An arginine on one of the target's helices offers a binder both a positive charge and hydrogen-bond donors, close to a patch of nonpolar side chains. The target is a bacterial SufE family protein, and the binder is a 70-residue helical minibinder.

Target sequence: MTIAEKKQALLAQLSAIKNSQERFAHLISLARQQPPLEPEFKTDAYRVEGCLAKLWFVATFRDGRCYFRTDSDSAIVKSVAALLADFYSGQTPKEILTTDPSFLETVGISQHLTQNRRNSLGKVWEKIRAFAGAHADPEHAGT

Starting binder: PSPEEREVRRQIASTKEDIAEAARLLGLILGTGSNDFQTVKSARTVRDALRDTIIRLAEKLAERERVLAQ

Structure prediction before any mutation:
Amino acid sequence: MTIAEKKQALLAQLSAIKNSQERFAHLISLARQQPPLEPEFKTDAYRVEGCLAKLWFVATFRDGRCYFRTDSDSAIVKSVAALLADFYSGQTPKEILTTDPSFLETVGISQHLTQNRRNSLGKVWEKIRAFAGAHADPEHAGT
Amino acid sequence: PSPEEREVRRQIASTKEDIAEAARLLGLILGTGSNDFQTVKSARTVRDALRDTIIRLAEKLAERERVLAQ
Repeated sequence: MTIAEKKQALLAQLSAIKNSQERFAHLISLARQQPPLEPEFKTDAYRVEGCLAKLWFVATFRDGRCYFRTDSDSAIVKSVAALLADFYSGQTPKEILTTDPSFLETVGISQHLTQNRRNSLGKVWEKIRAFAGAHADPEHAGT
Repeated sequence: PSPEEREVRRQIASTKEDIAEAARLLGLILGTGSNDFQTVKSARTVRDALRDTIIRLAEKLAERERVLAQ
């Protein structure tokens, strides 16, 4: 599934819920069902700095695609970080770099977050973008 | 303040933000009176998850505040 198809499917699913606060609550409920990160990754080596919550980020690259896993000691950060990680997983670096998470604002995700939680979400996106950028093109031969 | 005290204060602040966000969502879900069939099922699932989350966060907060008061 392309990132564009994945985005359309997610937006269609969320549009079926009338109220933006219910949409956000639904996303939180879905994210809580995801398996936690293994304890071996809950170390400082995977810690995302600059967040009020403890937040861990693991990225792998295989078969030309990026895969992301996250966890947090904040229930809210855990849920929204998992949403981003799941959305961008299985995508190519170029797909990731051309699709920022601003589409989440159209379904009301950011408006229900405090400033500290929006900062955490931004840090996750920075990590995803940096990882994809590192794998997007091993050569700098732009012509 | 010590590094340990700073970490406990950070945990308290972060837990308070989660409680506020979850309580706000729970209050809005409980305040809506009219739902279609799909909305009612989703709202009940989220309500129960949020209520359980708030209870656990309140217990964590109380524990961390006790640690800080020592």

All structures and outcomes here come from comparing computed models, and none is measured. Each candidate is judged against the parent, the best design so far.

## Candidate 1: D18E

Q: Is D18E predicted to strengthen the binder's hold on the target?

A: No, predicted binding gets weaker. In the binder's first helix, D18 hydrogen-bonds to target S74 and the A75 backbone, rests against I76 and forms a salt bridge with R117, that arginine. Glutamate keeps the charge but may be too long for this network, though the model cannot place the candidate reliably.

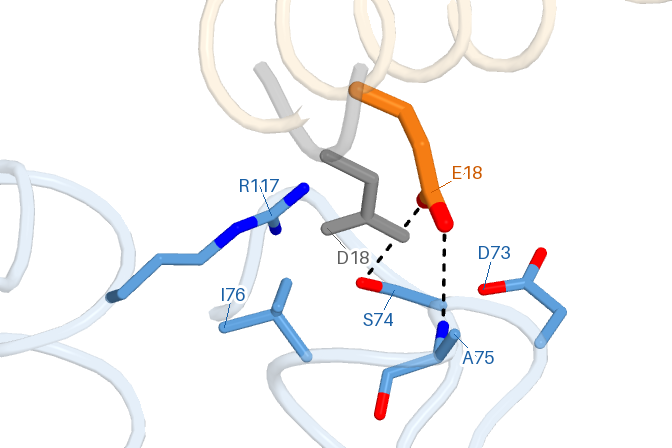
D18E near target S74, A75, I76 and R117, with the old side chain gray, the new one orange and target residues blue. Only one of the repeated predictions is pictured each time, with dashes for its possible hydrogen bonds; the text counts only contacts that most of the models share.

## Candidate 2: D18L

Q: Does D18L reduce the modelled hold?

A: Yes, it is reduced, again with an uncertain pose. Leucine is close to aspartate in shape but cannot make its polar bonds. Taken together, these replacements suggest that the site needs both short reach and negative charge.

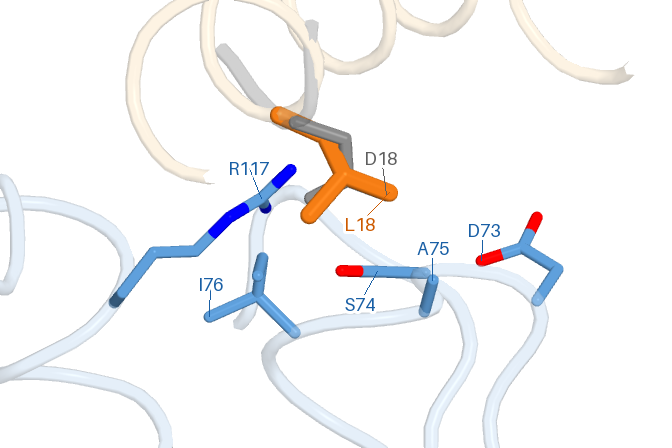
D18L laid onto the parent's pose, near target S74, A75, I76 and R117.

## Candidate 3: E7R

Q: Does E7R retain, exceed or fall short of the parent's predicted binding?

A: It falls short. E7, early in the first helix, forms a salt bridge with target K54. Arginine would face a like charge there, although no dependable pose confirms this explanation.

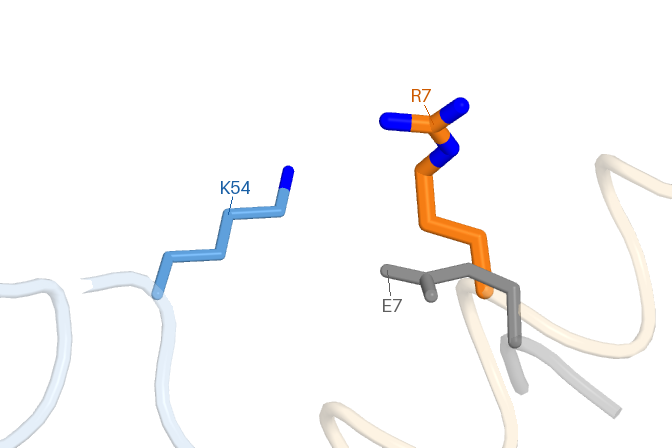
E7R beside target K54.

## Candidate 4: Q11K

Q: Should we expect Q11K to strengthen binding?

A: No, predicted binding weakens. Q11, in the first helix, has no consistent target partner, and the candidate's placement is uncertain. Repulsion from nearby target K54 is possible, but the contacts do not settle it.

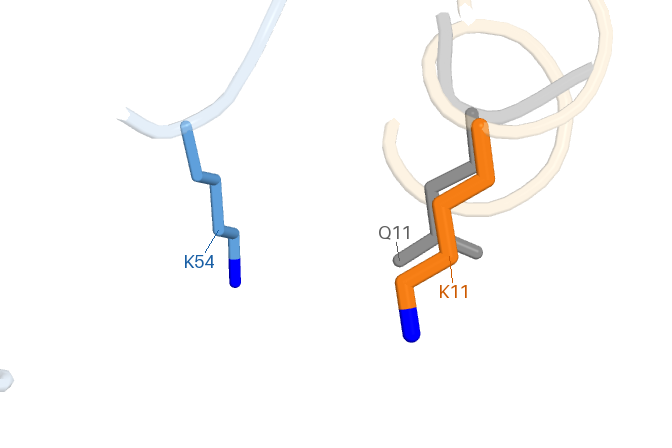
Q11K beside target K54.

## Candidate 5: A22L

Q: May I ask whether A22L loosens the predicted hold?

A: No, it becomes much firmer. The first helix's A22 makes no lasting contact, whereas leucine just reaches target I28, A75 and I76, plausibly filling nonpolar space. Elsewhere, binder E17 gains a salt bridge to target R117, binder E7 switches from target K54 to R47, and binder E21 loses its hydrogen bonds to target T114. A22L is carried forward.

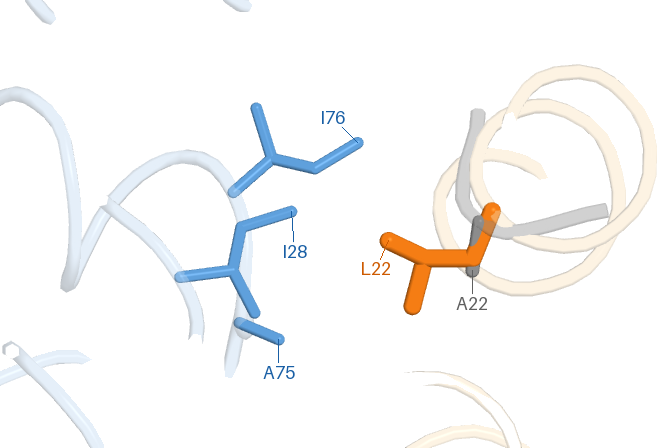
A22L among target I28, A75 and I76.

## Candidate 6: S14T+K60I

Q: How does S14T+K60I compare with the parent in predicted binding?

A: It falls far short. In the first helix, threonine keeps S14's packing on target L52 and its backbone bond to R117, but loses the side-chain hydrogen bond to that arginine. In the second helix, K60I removes a faint contact with target D73. Either replacement could be responsible.

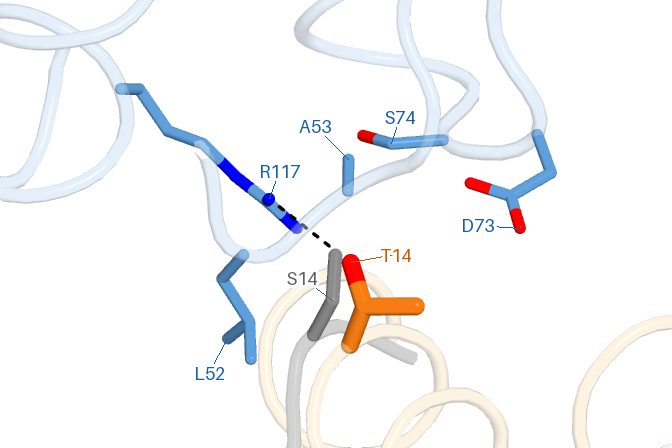
S14T near target L52, S74 and R117.

## Candidate 7: E21I

Q: Does E21I strengthen the computed hold?

A: Yes, it does. In this parent, the first helix's E21 lies against target I76 and T114 without its earlier polar bonds. Isoleucine keeps that packing, probably without the cost of partly burying a charge. Binder E7 also returns to target K54. E21I joins A22L in the parent.

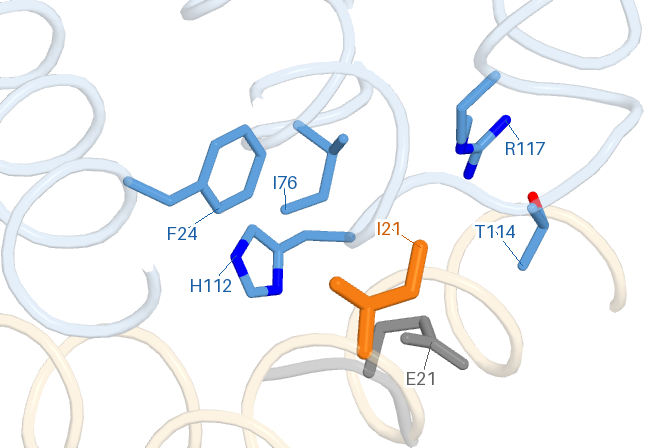
E21I near target F24, I76, T114 and R117.

## Candidate 8: R10F+F37R

Q: Is R10F+F37R expected to reduce the hold?

A: Yes, the predicted hold is reduced. R10, in the first helix, sits near like charges but hydrogen-bonds to the target's L52 backbone and pairs with D73. Phenylalanine keeps only packing on L52. The lost polar bonds are a plausible cause, though position 37 in the second helix, with no steady contact before or after, may contribute.

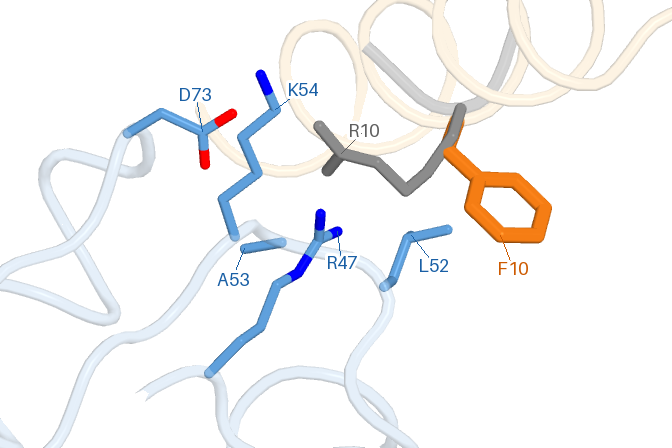
R10F near target R47, L52, K54 and D73.

## Candidate 9: Q11A+T53S

Q: Does Q11A+T53S match, exceed or trail the parent's modelled binding?

A: It exceeds it by a wide margin. Binder Q11 gives up a glancing contact with target D73, and T53, in the second helix, loses its hydrogen bond to target R32. The pose shifts, and that helix gains new contacts: T39 hydrogen-bonds to target E22, S42 lies against the same glutamate, and T45 meets target I28. Smaller side chains may permit this seating, but neither replacement can be credited alone. Both are carried forward.

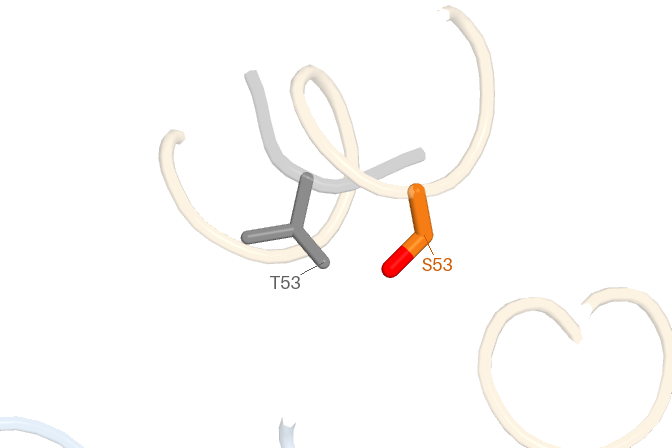
T53S, with the old binder laid onto the new pose and no target residue near enough to draw.

## Candidate 10: E7Q

Q: Does E7Q tighten predicted binding?

A: No, it becomes much weaker. Binder E7 now only grazes target K54, and neutral glutamine grazes L52 instead. The pose moves, breaking the bonds from binder S14's backbone to target R117 and from binder E17 to target T114. The negative charge may help orient the helix.

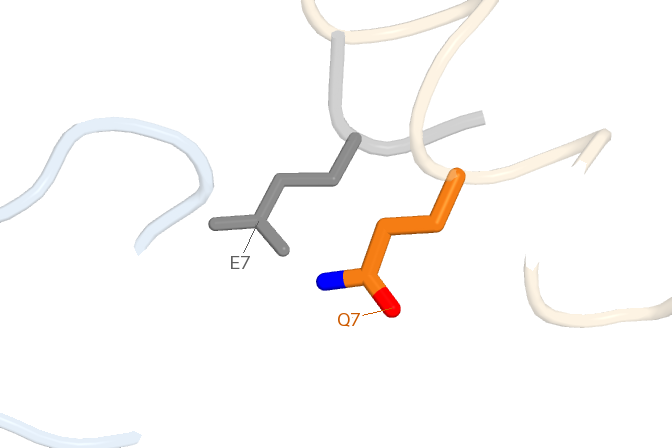
E7Q, with the old binder laid onto the new pose and no target residue in view.

## Candidate 11: D48E

Q: If I may ask, does D48E weaken the modelled hold?

A: Yes, greatly. D48, in the second helix, brushes target R32, while glutamate finds no steady partner. Binder T39, S42 and T45 lose their contacts with target E22 and I28. Why so modest a replacement unseats them is unclear.

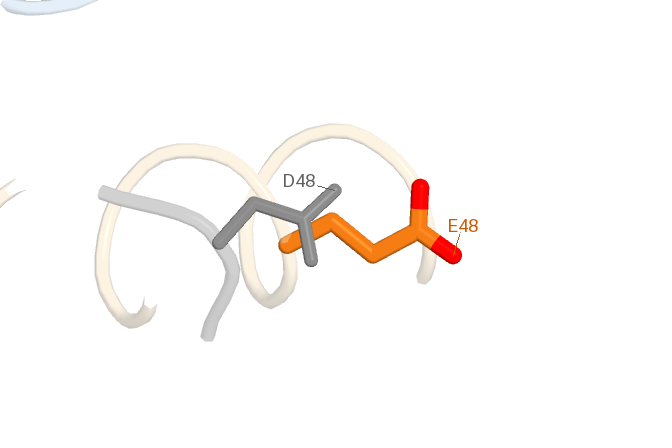
D48E, with the old binder laid onto the new pose and no target residue close enough to show.

## Candidate 12: T15R

Q: Where does T15R stand against the parent's predicted binding?

A: It falls well below. T15, in the first helix, lightly touches target R117, whereas arginine forms a salt bridge with target D73. However, binder T39, S42 and T45 lose their parent contacts, and the new bridge apparently cannot compensate.

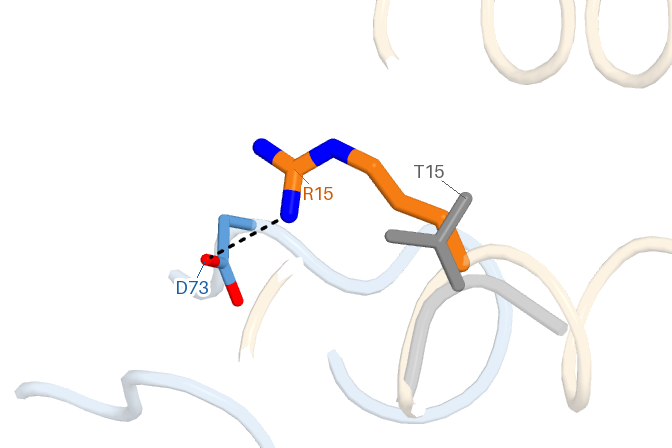
T15R beside target D73.

## Candidate 13: E17K

Q: Is E17K predicted to strengthen binding?

A: No, predicted binding gets far weaker. E17, in the first helix, hydrogen-bonds to target T114 and N116. Lysine cannot accept hydrogen bonds and merely rests against target L52 and N116, bringing positive charge near R117. The contacts of binder T39, S42 and T45 go too.

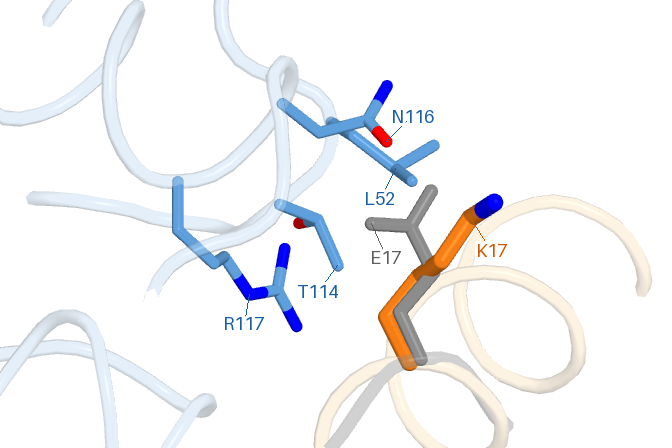
E17K among target L52, T114, N116 and R117.

## Candidate 14: I21F

Q: Does I21F diminish the computed hold?

A: Yes, sharply. Binder I21 fits against target I76 and T114, while phenylalanine leaves T114 and reaches F24 and H112. The pose shifts, parting binder L25 from target H112, and binder T39 and S42 from target E22. The ring is probably too bulky for this seating.

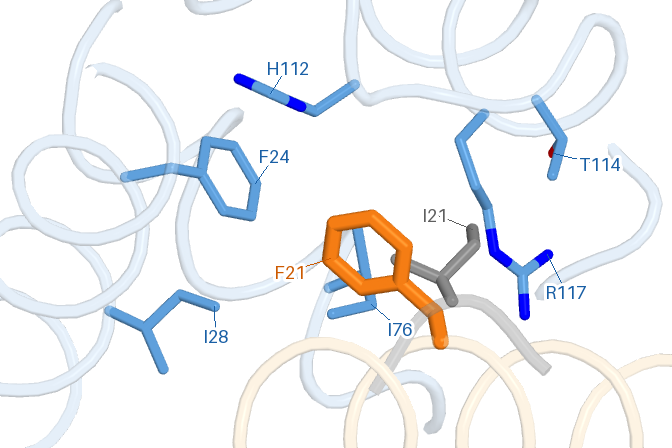
I21F among target F24, I76, H112 and T114.

## Candidate 15: A49V+R56Y

Q: Does A49V+R56Y retain, surpass or fall short of the parent's predicted binding?

A: It falls far short. Both positions lie in the second helix. A49 skims target I28 and R32, whereas valine presses on S29, and tyrosine loses R56's salt bridge to target D73. Binder T39, S42 and T45 lose their contacts. Crowding, the missing charge or both could explain it.

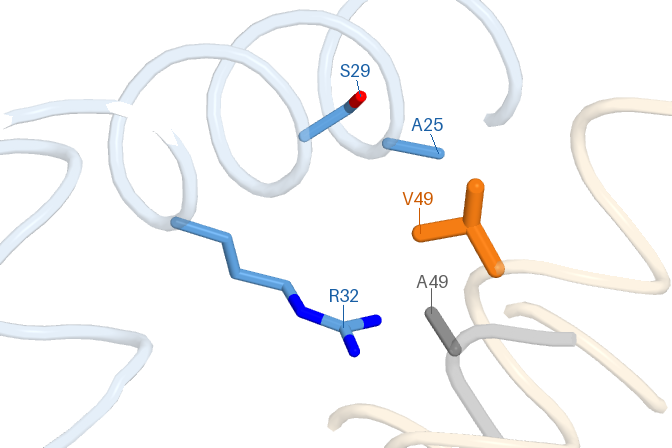
A49V, with the old binder laid onto the new pose, near target A25, S29 and R32.

## Candidate 16: S14I+R56Y

Q: Does S14I+R56Y improve the expected hold?

A: No, predicted binding is much weaker. Isoleucine adds packing on target A53 and S74 but, like threonine, loses serine's side-chain bond to R117. Binder R56's bridge to target D73 again disappears, the pose shifts, and binder E17 leaves target T114 and N116. The effects of the replacements cannot be separated.

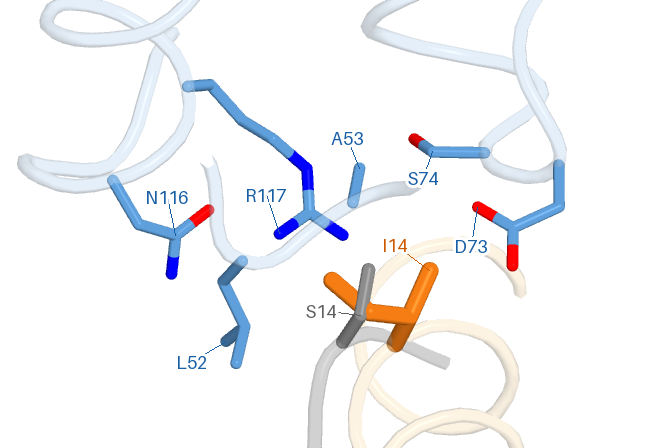
S14I near target L52, A53, S74 and R117.

## Candidate 17: A13Q+A49R

Q: Would A13Q+A49R lessen the predicted hold?

A: Yes, considerably. In the first helix, glutamine turns A13's faint contact with target L52 into real packing, and in the second, arginine hydrogen-bonds to target S29. Yet binder T39, S42 and T45 lose their partners. Position 49 may need to stay small, though neither larger residue is tested alone.

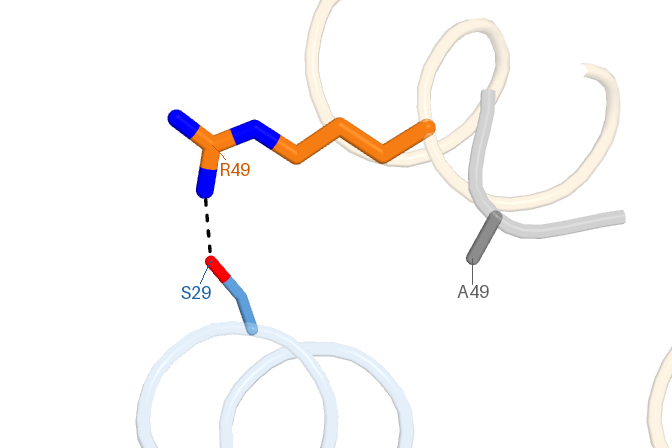
A49R, with the old binder laid onto the new pose, beside target S29.

## Candidate 18: E7D

Q: Does E7D keep, exceed or fall short of the parent's computed binding?

A: It falls far short. Aspartate keeps the charge but loses the light touch on target K54, and the contacts of binder T39, S42 and T45 vanish. Alongside E7R and E7Q, this suggests that both glutamate's charge and its length matter.

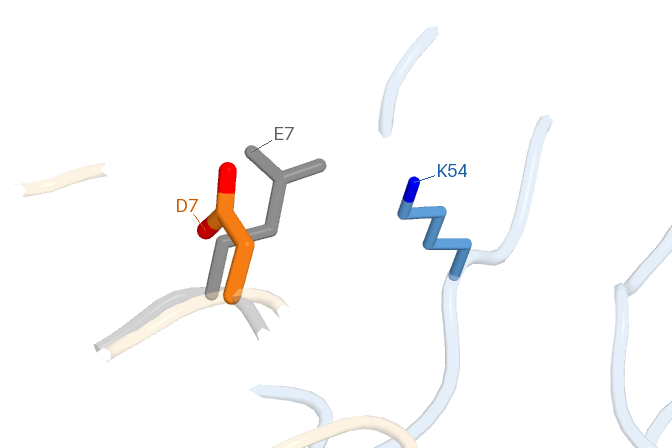
E7D beside target K54.

## Candidate 19: Q38N

Q: Does Q38N strengthen modelled binding?

A: No, it becomes far weaker. Q38, in the second helix, just reaches target E22, and the shorter asparagine has no steady contact. The pose moves, and binder T39, S42 and T45 lose their partners. So faint an original contact hardly explains so large a change.

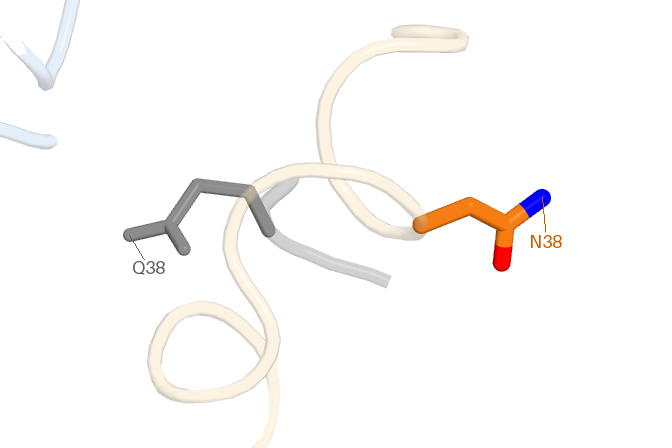
Q38N, with the old binder laid onto the new pose and no target residue near enough to draw.

## What the target wants

The best design is candidate 9, carrying Q11A+E21I+A22L+T53S. It has a confidently modelled interface and is predicted to bind far better than the start.

Final binder: PSPEEREVRRAIASTKEDIAILARLLGLILGTGSNDFQTVKSARTVRDALRDSIIRLAEKLAERERVLAQ

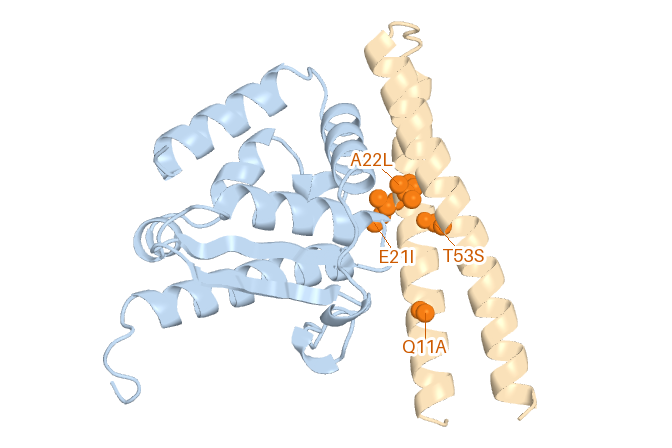
The final complex, with the target pale blue, the binder pale orange and side chains that differ from the start as orange spheres.

The predictions favor a polar core on the binder's first helix: a short acid at 18 for target S74, A75 and R117, glutamate at 17 for target T114 and N116, and probably serine at 14 for R117. Beside it, they favor aliphatic side chains at 21 and 22 against target I76, with binder L25, L28 and I29 covering target Q21. Glutamate is preferred at binder position 7.

On the second helix, the favored pose sets T39 and S42 against target E22, T45 against target I28, D52 against target R32 and R56 against target D73. It appears with the smaller residues at binder positions 11 and 53, and it is easily disturbed.

The predictions argue against positive charge at binder positions 7, 11, 15 and 17, a ring at 21 and, less certainly, bulk at 14 or 49. Even conservative replacements at 7, 18, 38 and 48 fare worse, and a new local contact is seldom favored when it costs the seating of the helices.